A binder for this site on dTDP-4-dehydrorhamnose 3,5-epimerase has to compete with water for a largely polar surface. Acidic and basic side chains lie among a few nonpolar ones, so covering the hydrophobic groups risks stripping water from charges that then need new partners.

The target sequence is: MQIKNYPIEGVVEITPRIFADDRGAFLETFSAKLFAEAGISDTFVQDNQSISKKGVLRGLHFQKPPYAQAKLVSVVVGRALDVAVDIRKGSPTYGQHVTCLLEADKRNCFFIPVGFAHGFVALEEGTVFQYKCSNYYNKESEGGLLWNDPALNIDWGIEQPLISEKDEILPTLEGFDSPF

The starting design, a 71-residue minibinder that meets the target with two helices and the loop between them, is: SFENMTRKQLRAALAVIREQIYALWKLSGIEGSDDEDLRNGLGDDPAINAEIRRLLEEFRAAKRQYQKLAQ

Modelled complex:
């Protein structure tokens, strides 16, 4: 198991060990014991999947306390660029972001702690994005940031993503009152 | 018109329009493409749907002007 840390505290990439032979492959996609060694001690209570056309971009999303979510994200089929934006008040890296290329062939996963806004863009047709959440969906606690906010300066690697109407009206970082 | 507004005035306008859209979405159950919300149905009230579309166009106009001033 390979662990990659980032200058932004709390965000971690994990690449699992894959045991392969002529019959196929085996890997542990999640292990609470092993992931705790990487600093991931959250209890995950809900698993979700989305299936996206190439260029679909979802984000940047969070849920407000007390419904805040940590997420452990991966791609089962295809590729996605994953993004986490630090929105923790008082963080030395507030408003900064990390990107992680998620690839089904690598089986790598990305951990987004509570206090981040999260999004991704599907880089291949039919990309299957899977994630664990540390809290249940709560509609009233939803919040977000605009994906192409110049103040965030995120390079998604795609010119014309397919964005929902809900995500197009999210606020910018300018004037944003973070709940974290 | 949005063309004569400052950046601060445009942020306030965008926030007001956004809250109006959220209130109508809540009444109708219409959601964007949030992965966890895909299980929610769309609203059936044509008058509410029409007002949401009108507000979305107004939002897009204000957003275009805001982005011009941000550059």
């Amino acid at each position: 198991m390979q662990i990659k840390n980032y200058p932004i505290e709390g965000v971690v990439e994990i690449t699992p060990r894959i045991f392969a032979d002529d019959r196929g492959a085996f890997l542990e996609t999640f292990s609470a014991k092993l992931f705790a060694e990487a600093g991931i001690s959250d209890t995950f209570v809900q698993d979700n999947q989305s299936i996206s056309k190439k260029g679909v971009l979802r984000g940047l999303h969070f849920q407000k306390p007390p419904y805040a979510q940590a997420k452990l994200v991966s791609v089962v089929v295809g590729r996605a660029l994953d993004v986490a934006v630090d929105i923790r008040k008082g963080s030395p890296t507030y408003g900064q972001h990390v990107t992680c290329l998620l690839e089904a062939d690598k089986r790598n996963c990305f951990f987004i702690p509570v206090g981040f806004a999260h999004g991704f863009v599907a880089l291949e047709e039919g990309t299957v994005f899977q994630y664990k959440c540390s809290n249940y969906y709560n509609k009233e606690s939803e919040g977000g940031l605009l994906w192409n906010d110049p103040a965030l300066n995120i390079d998604w690697g795609i010119e014309q993503p397919l964005i929902s109407e809900k995500d197009e009206i999210l606020p910018t970082l300018e004037g944003f009152d973070s709940p974290f | 018109s949005f063309e004569n507004m400052t950046r601060k005035q445009l942020r306030a306008a965008l926030a007001v329009i956004r809250e109006q859209i959220y209130a109508l979405w809540k009444l109708s159950g219409i959601e964007g493409s949030d992965d966890e919300d895909l299980r929610n149905g769309l609203g059936d009230d044509p008058a509410i749907n029409a007002e949401i579309r009108r507000l979305l166009e107004e939002f897009r106009a204000a957003k275009r002007q805001y982005q011009k001033l941000a550059q």

All structures and all effects of edits are inferred by computation, not measured. Edits are always to the binder, and each trial is compared with the parent, the best design up to that point.

## Trial 1

With asparagine in place of Arg7, aspartate in place of Gly32, leucine in place of Ser33 and serine in place of Tyr66, the complex shows impaired predicted binding. In the parent, Arg7 forms a salt bridge and Tyr66 a hydrogen bond with target Glu174, while the two loop residues make little contact. Losing both Glu174 partners may be the cause, but the variant cannot be placed reliably and no edit is isolated. The parent stays.

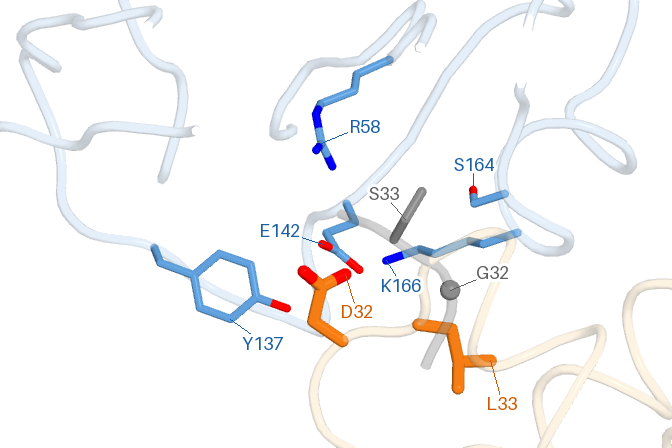
Aspartate in place of Gly32 and leucine in place of Ser33, overlaid on the parent's pose, with old side chains gray, new ones orange, and target Arg58, Tyr137, Glu142 and Lys166 blue. The close-ups each come from a single predicted structure, whose polar contacts are dashed; the text goes by what most predictions agree on, which may be fewer bonds.

## Trial 2

Lysine in place of Asn40 is predicted to make the binder less sticky toward the target. This loop asparagine has no consistent target partner, and the variant's pose is uncertain, so contacts do not explain the loss. The edit is dropped.

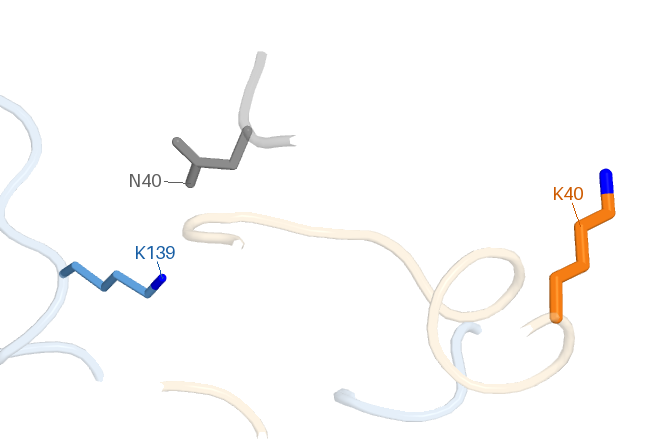
Lysine in place of Asn40, overlaid on the parent's pose, with target Lys139.

## Trial 3

With leucine in place of Arg11, arginine in place of Tyr22 and serine in place of both Glu31 and Asp34, binding is expected to strengthen. In the first helix, Leu11 still rests against target Glu174, without the salt bridge, while Arg22 gives up the tyrosine's packing against target Ile169 and only grazes Leu170. In the loop, Ser31 loses a salt bridge to target Lys139.

Whereas Asp34 holds a negative charge near target Glu142, Ser34 hydrogen-bonds to that residue through the backbone and touches target His61. Binder Gln67 also gains contact with target Pro150. Relief of repulsion plausibly helps, although the four edits cannot be separated here. All pass into the new parent.

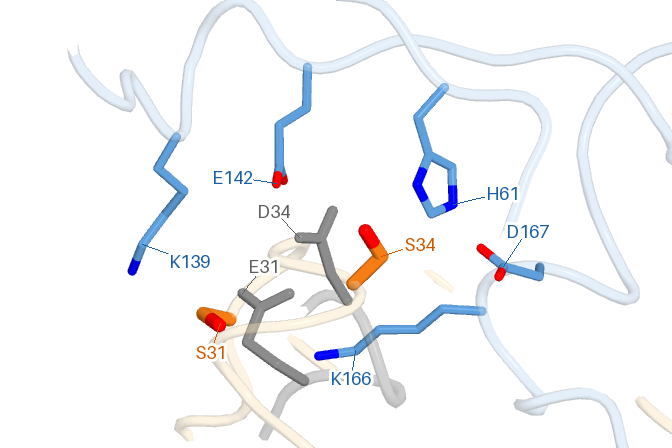
Serine in place of Asp34 and Glu31, with target His61, Lys139, Glu142 and Lys166.

## Trial 4

The variant with methionine in place of Ile21, lysine in place of Asp35, phenylalanine in place of Leu56 and tyrosine in place of Phe59 is predicted to lose much affinity. In the parent, Ile21 and Phe59 meet target Ile169, Leu56 meets target Glu165, and Asp35 meets target His61. Disturbed packing or the reversed loop charge could be responsible, but no dependable pose emerges. None is kept.

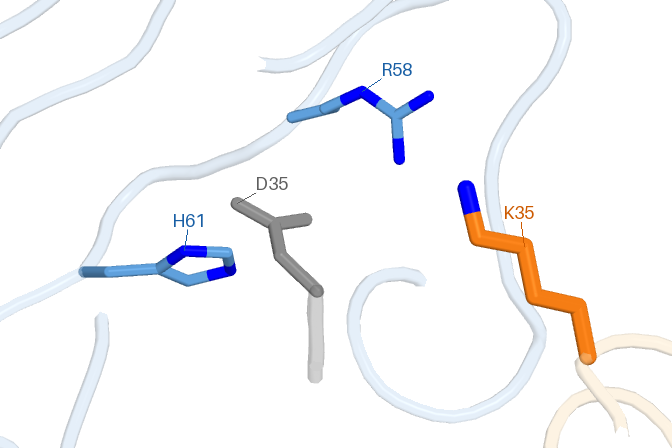
Lysine in place of Asp35, overlaid on the parent's pose, with target Arg58 and His61.

## Trial 5

With asparagine in place of Leu56, the complex shows severely impaired predicted binding. From the second helix, the leucine lies against target Glu165. The variant's pose is unresolved, but a polar side chain with low helix propensity probably supports that packing poorly. Leu56 stays.

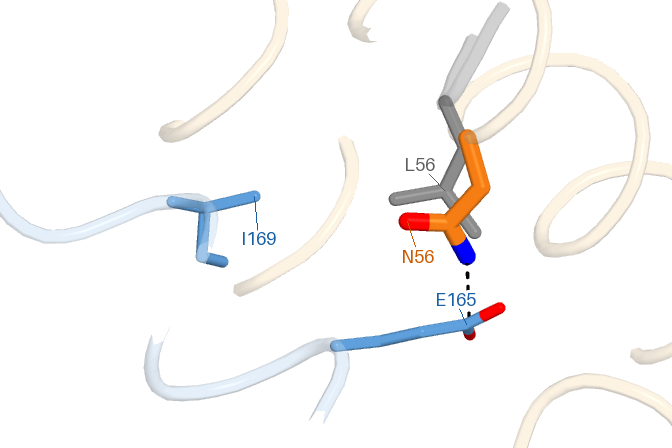
Asparagine in place of Leu56, with target Glu165 and Ile169.

## Trial 6

Tryptophan in place of Ser33 leaves the modelled binder about as sticky as the parent. The serine touches target Tyr137, whereas the tryptophan lies against target Lys166 and Ile169 in a different binding pose. The large ring seems to exchange one arrangement for another without net benefit, and it is not adopted.

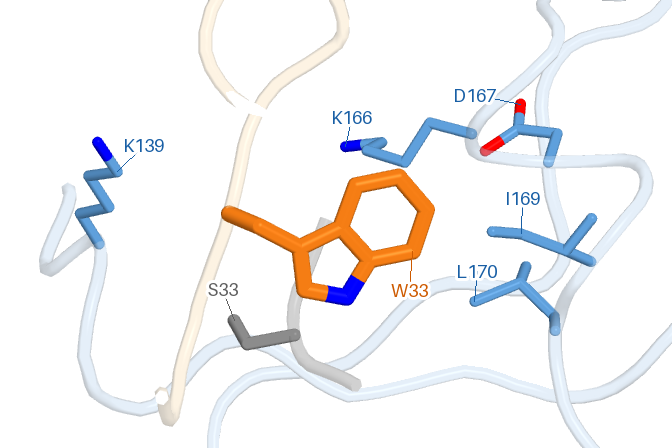
Tryptophan in place of Ser33, with the parent overlaid on the new pose and target Lys139, Lys166 and Ile169.

## Trial 7

When threonine stands in place of Asn40, binding is expected to persist essentially unchanged. In this parent Asn40 leans on target Glu165, which threonine only brushes, and the variant's Ser34 loses its contacts with target His61 and Glu142. Those contacts may therefore contribute little. The parent is retained.

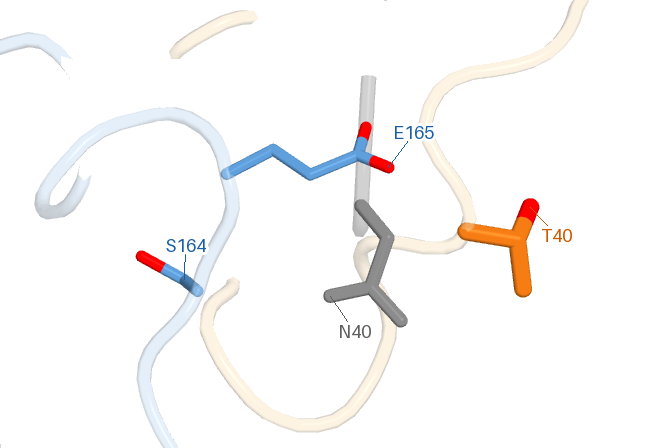
Threonine in place of Asn40, with target Ser164 and Glu165.

## Trial 8

The variant with phenylalanine in place of Ala70 loses predicted affinity. The alanine sits against target Pro150, but the ring lies on target Glu159 and Gln160, and the binder shifts. Binder Arg7 and Leu11 leave target Glu174, and binder Arg18 loses its hydrogen bond to the target's Ile169 backbone. New contacts from Arg18 and Arg22 apparently fail to compensate, suggesting that the original pose has little room at position 70. Alanine stays.

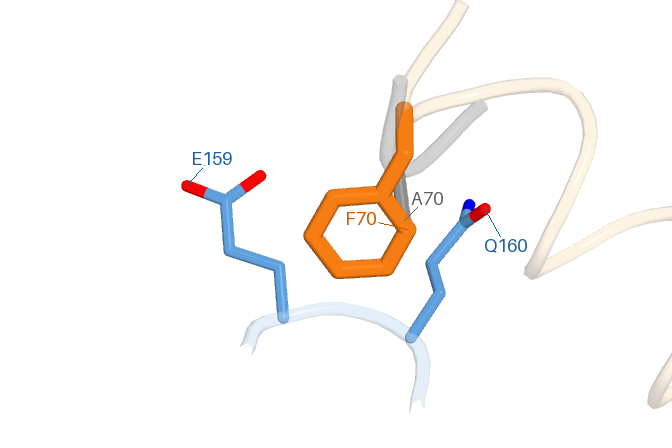
Phenylalanine in place of Ala70, with the parent overlaid on the new pose and target Glu159 and Gln160.

## Trial 9

With leucine in place of Ile21, computed binding is greatly impaired. Ile21 presses against target Ile169, and its isomer yields no trustworthy pose. Because the two side chains match in size and are both nonpolar, the position of the branch probably matters. The edit is discarded.

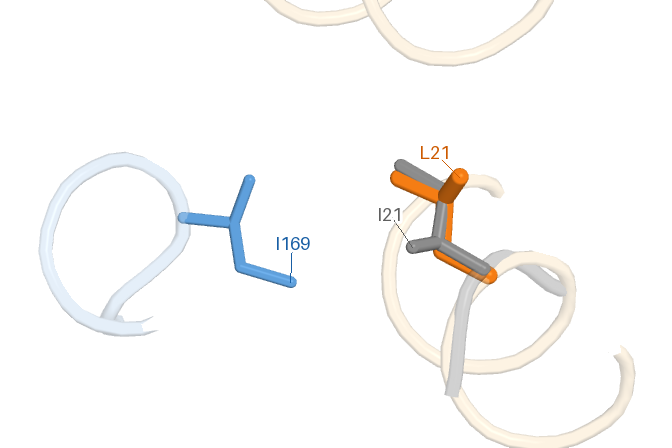
Leucine in place of Ile21, overlaid on the parent's pose, with target Ile169.

## Trial 10

Methionine in place of Gln67 is predicted to render the binder far stickier. The glutamine hydrogen-bonds to target Asn148 and touches Pro150; methionine forgoes the hydrogen bond and packs against both. A flexible nonpolar chain likely suits the proline ring and costs less to remove from water than an amide. This variant becomes the parent.

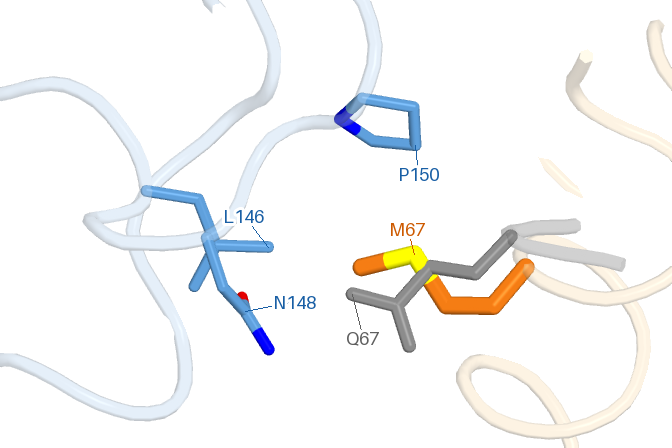
Methionine in place of Gln67, with target Leu146, Asn148 and Pro150.

## Trial 11

When arginine returns in place of Leu11, binding is expected to weaken sharply. The leucine rests on target Glu174, but the arginine finds no stable partner, despite its salt bridge in the starting design. The pose shifts, separating binder Arg7 from target Glu174 and binder Arg18 from target Ile169 and Pro171, while binder Arg22 moves onto Ile169. This single reversal suggests that leucine contributes to the gain in trial 3, and Leu11 is kept.

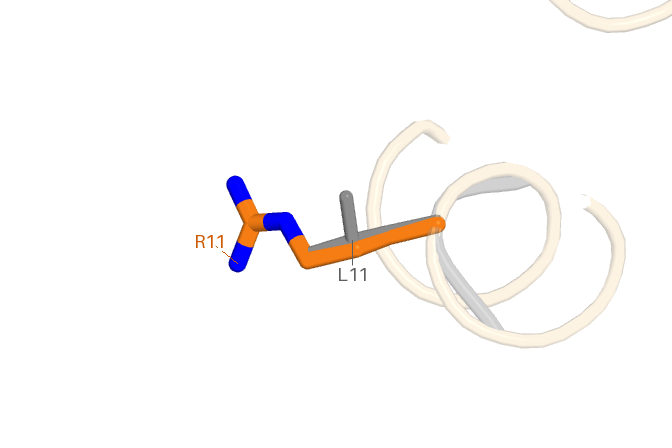
Arginine in place of Leu11, with the parent overlaid on the new pose and no target residue near enough to draw.

## Trial 12

The variant with histidine in place of Arg18 suffers a large loss of predicted affinity. The arginine hydrogen-bonds to the backbone of target Ile169 and lies along Ile169 and Pro171. Histidine is probably too short to do both, though the variant's placement is uncertain. The parent stands.

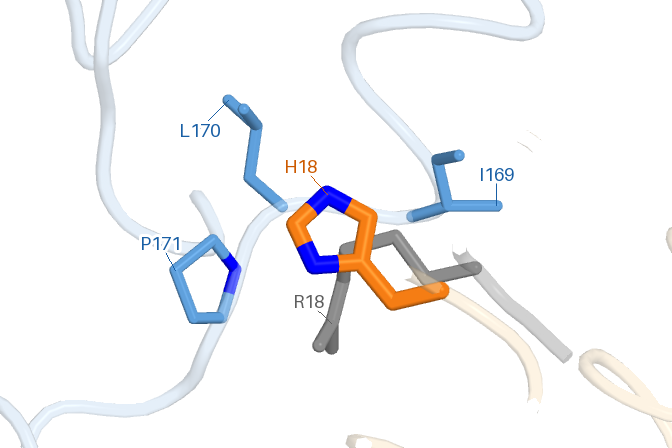
Histidine in place of Arg18, with target Ile169, Leu170 and Pro171.

## Trial 13

With glutamate in place of Arg7, tyrosine in place of Asp35 and arginine in place of both Tyr66 and Met67, the complex shows much poorer predicted binding. The binder adopts another pose, losing the salt bridges from Arg7 to target Glu174 and from Asp35 to target Arg58, the Tyr66 hydrogen bond to Glu174, and the Met67 packing. Tyr35 meets target Lys166, but the other new residues make little or no contact. Any of these losses could matter, and no edit is kept.

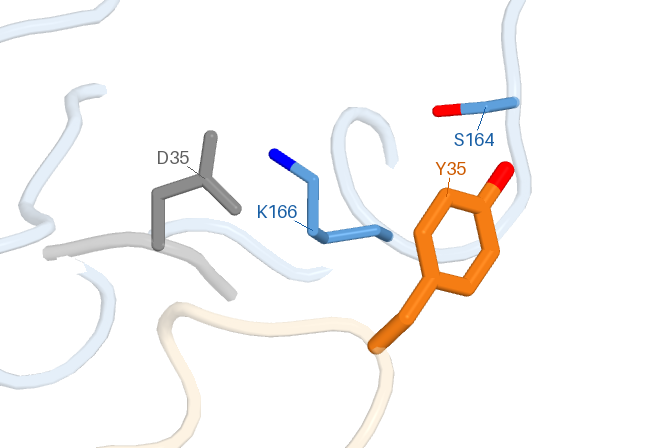
Tyrosine in place of Asp35, with the parent overlaid on the new pose and target Ser164 and Lys166.

## Trial 14

Proline in place of both Arg7 and Leu11, glycine in place of Asp35 and lysine in place of Arg39 make the modelled binder far less sticky. In a changed pose, positions 7 and 11 leave target Glu174, the salt bridge to target Arg58 disappears, and position 39 loses its faint contacts. The prolines may also disrupt the first helix, but individual effects are unresolved. The parent remains.

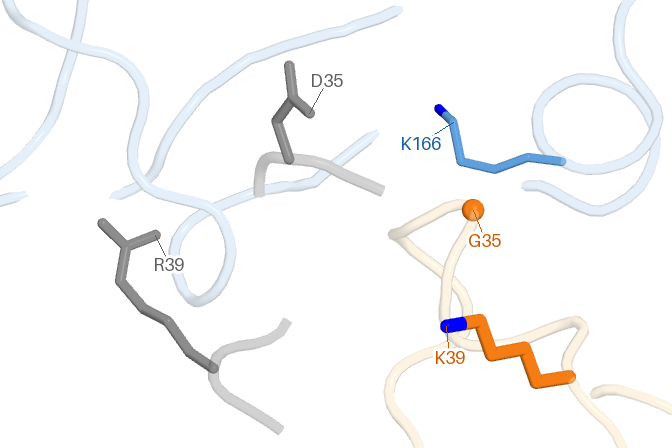
Glycine in place of Asp35 and lysine in place of Arg39, with the parent overlaid on the new pose and target Lys166.

## Trial 15

When histidine stands in place of Glu36, binding is expected to strengthen. Both side chains lie against target Tyr137, and histidine gives up the glutamate's hydrogen bond to target Tyr131. Binder Ser33 gains a hydrogen bond to target Glu142, while binder Asp37 loses contact with target Lys166. Removing a negative charge may help the loop settle beside Glu142, and the ring may suit Tyr137. The edit is carried forward.

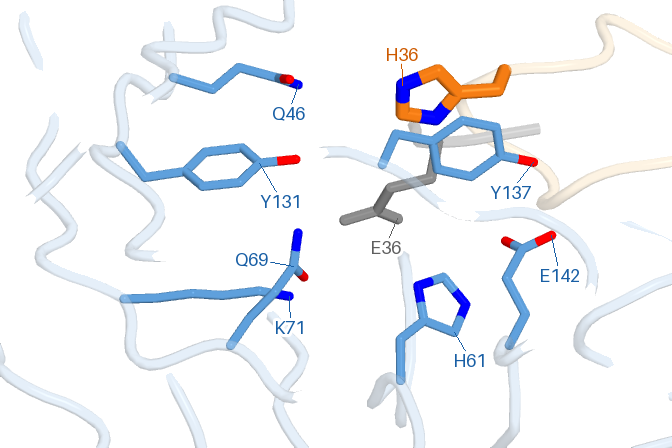
Histidine in place of Glu36, with target His61, Tyr131, Tyr137 and Glu142.

## Trial 16

The variant with asparagine in place of Lys63 is predicted to lose affinity. The lysine hydrogen-bonds to the backbone of target Glu168, whereas asparagine, presumably too short for this, only skims target Leu146. Binder Trp25 also leaves target Glu165, and a backbone hydrogen bond to target Lys166 passes from binder Gly32 to Asp37. Lys63 stays.

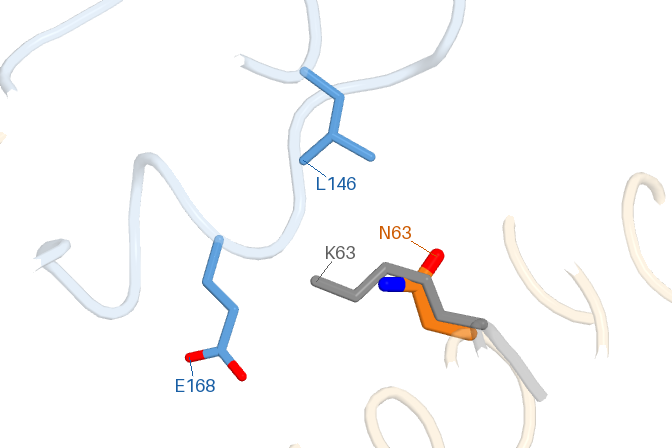
Asparagine in place of Lys63, with target Leu146 and Glu168.

## What the predictions favor

The best design is that of trial 15, with far stronger predicted binding than the start. It carries Leu11, Arg22, Ser31, Ser34, His36 and Met67, and its sequence is: SFENMTRKQLLAALAVIREQIRALWKLSGISGSSDHDLRNGLGDDPAINAEIRRLLEEFRAAKRQYMKLAQ

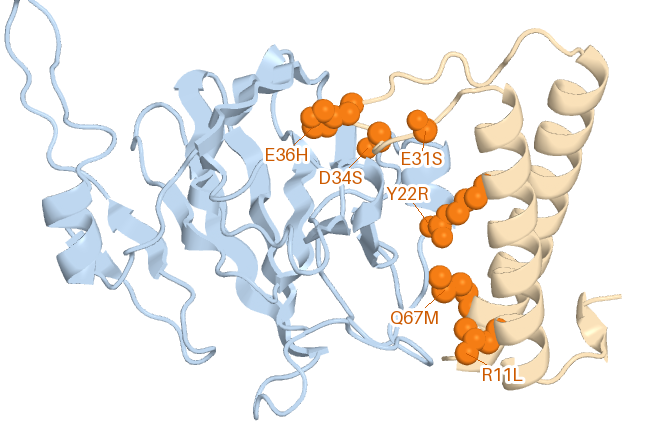
The final complex, with the target pale blue, the binder pale orange and side chains that differ from the start as orange spheres.

The predictions favor closely fitted nonpolar contacts on this polar surface. Binder Ile21, Trp25 and Phe59 gather around target Ile169, with isoleucine strongly preferred over leucine at position 21. Methionine at 67 and a small residue at 70 cover target Pro150, while leucines at 11 and 56 suit even the charged target residues Glu174 and Glu165.

Around this packing, long basic side chains, Arg18 and Lys63, are favored for reaching the target backbone. Binder Arg7 and Tyr66 pair with target Glu174, and binder Asp35 with target Arg58, although these three are only edited in groups. Elsewhere in the loop, the predictions lean toward serine at 34 and histidine at 36 over acids. They argue against bulk at 70, shorter side chains at 18 and 63, asparagine at 56, lysine at 40 and probably proline in the first helix, and against choosing arginine at 11 simply because an opposite charge lies nearby.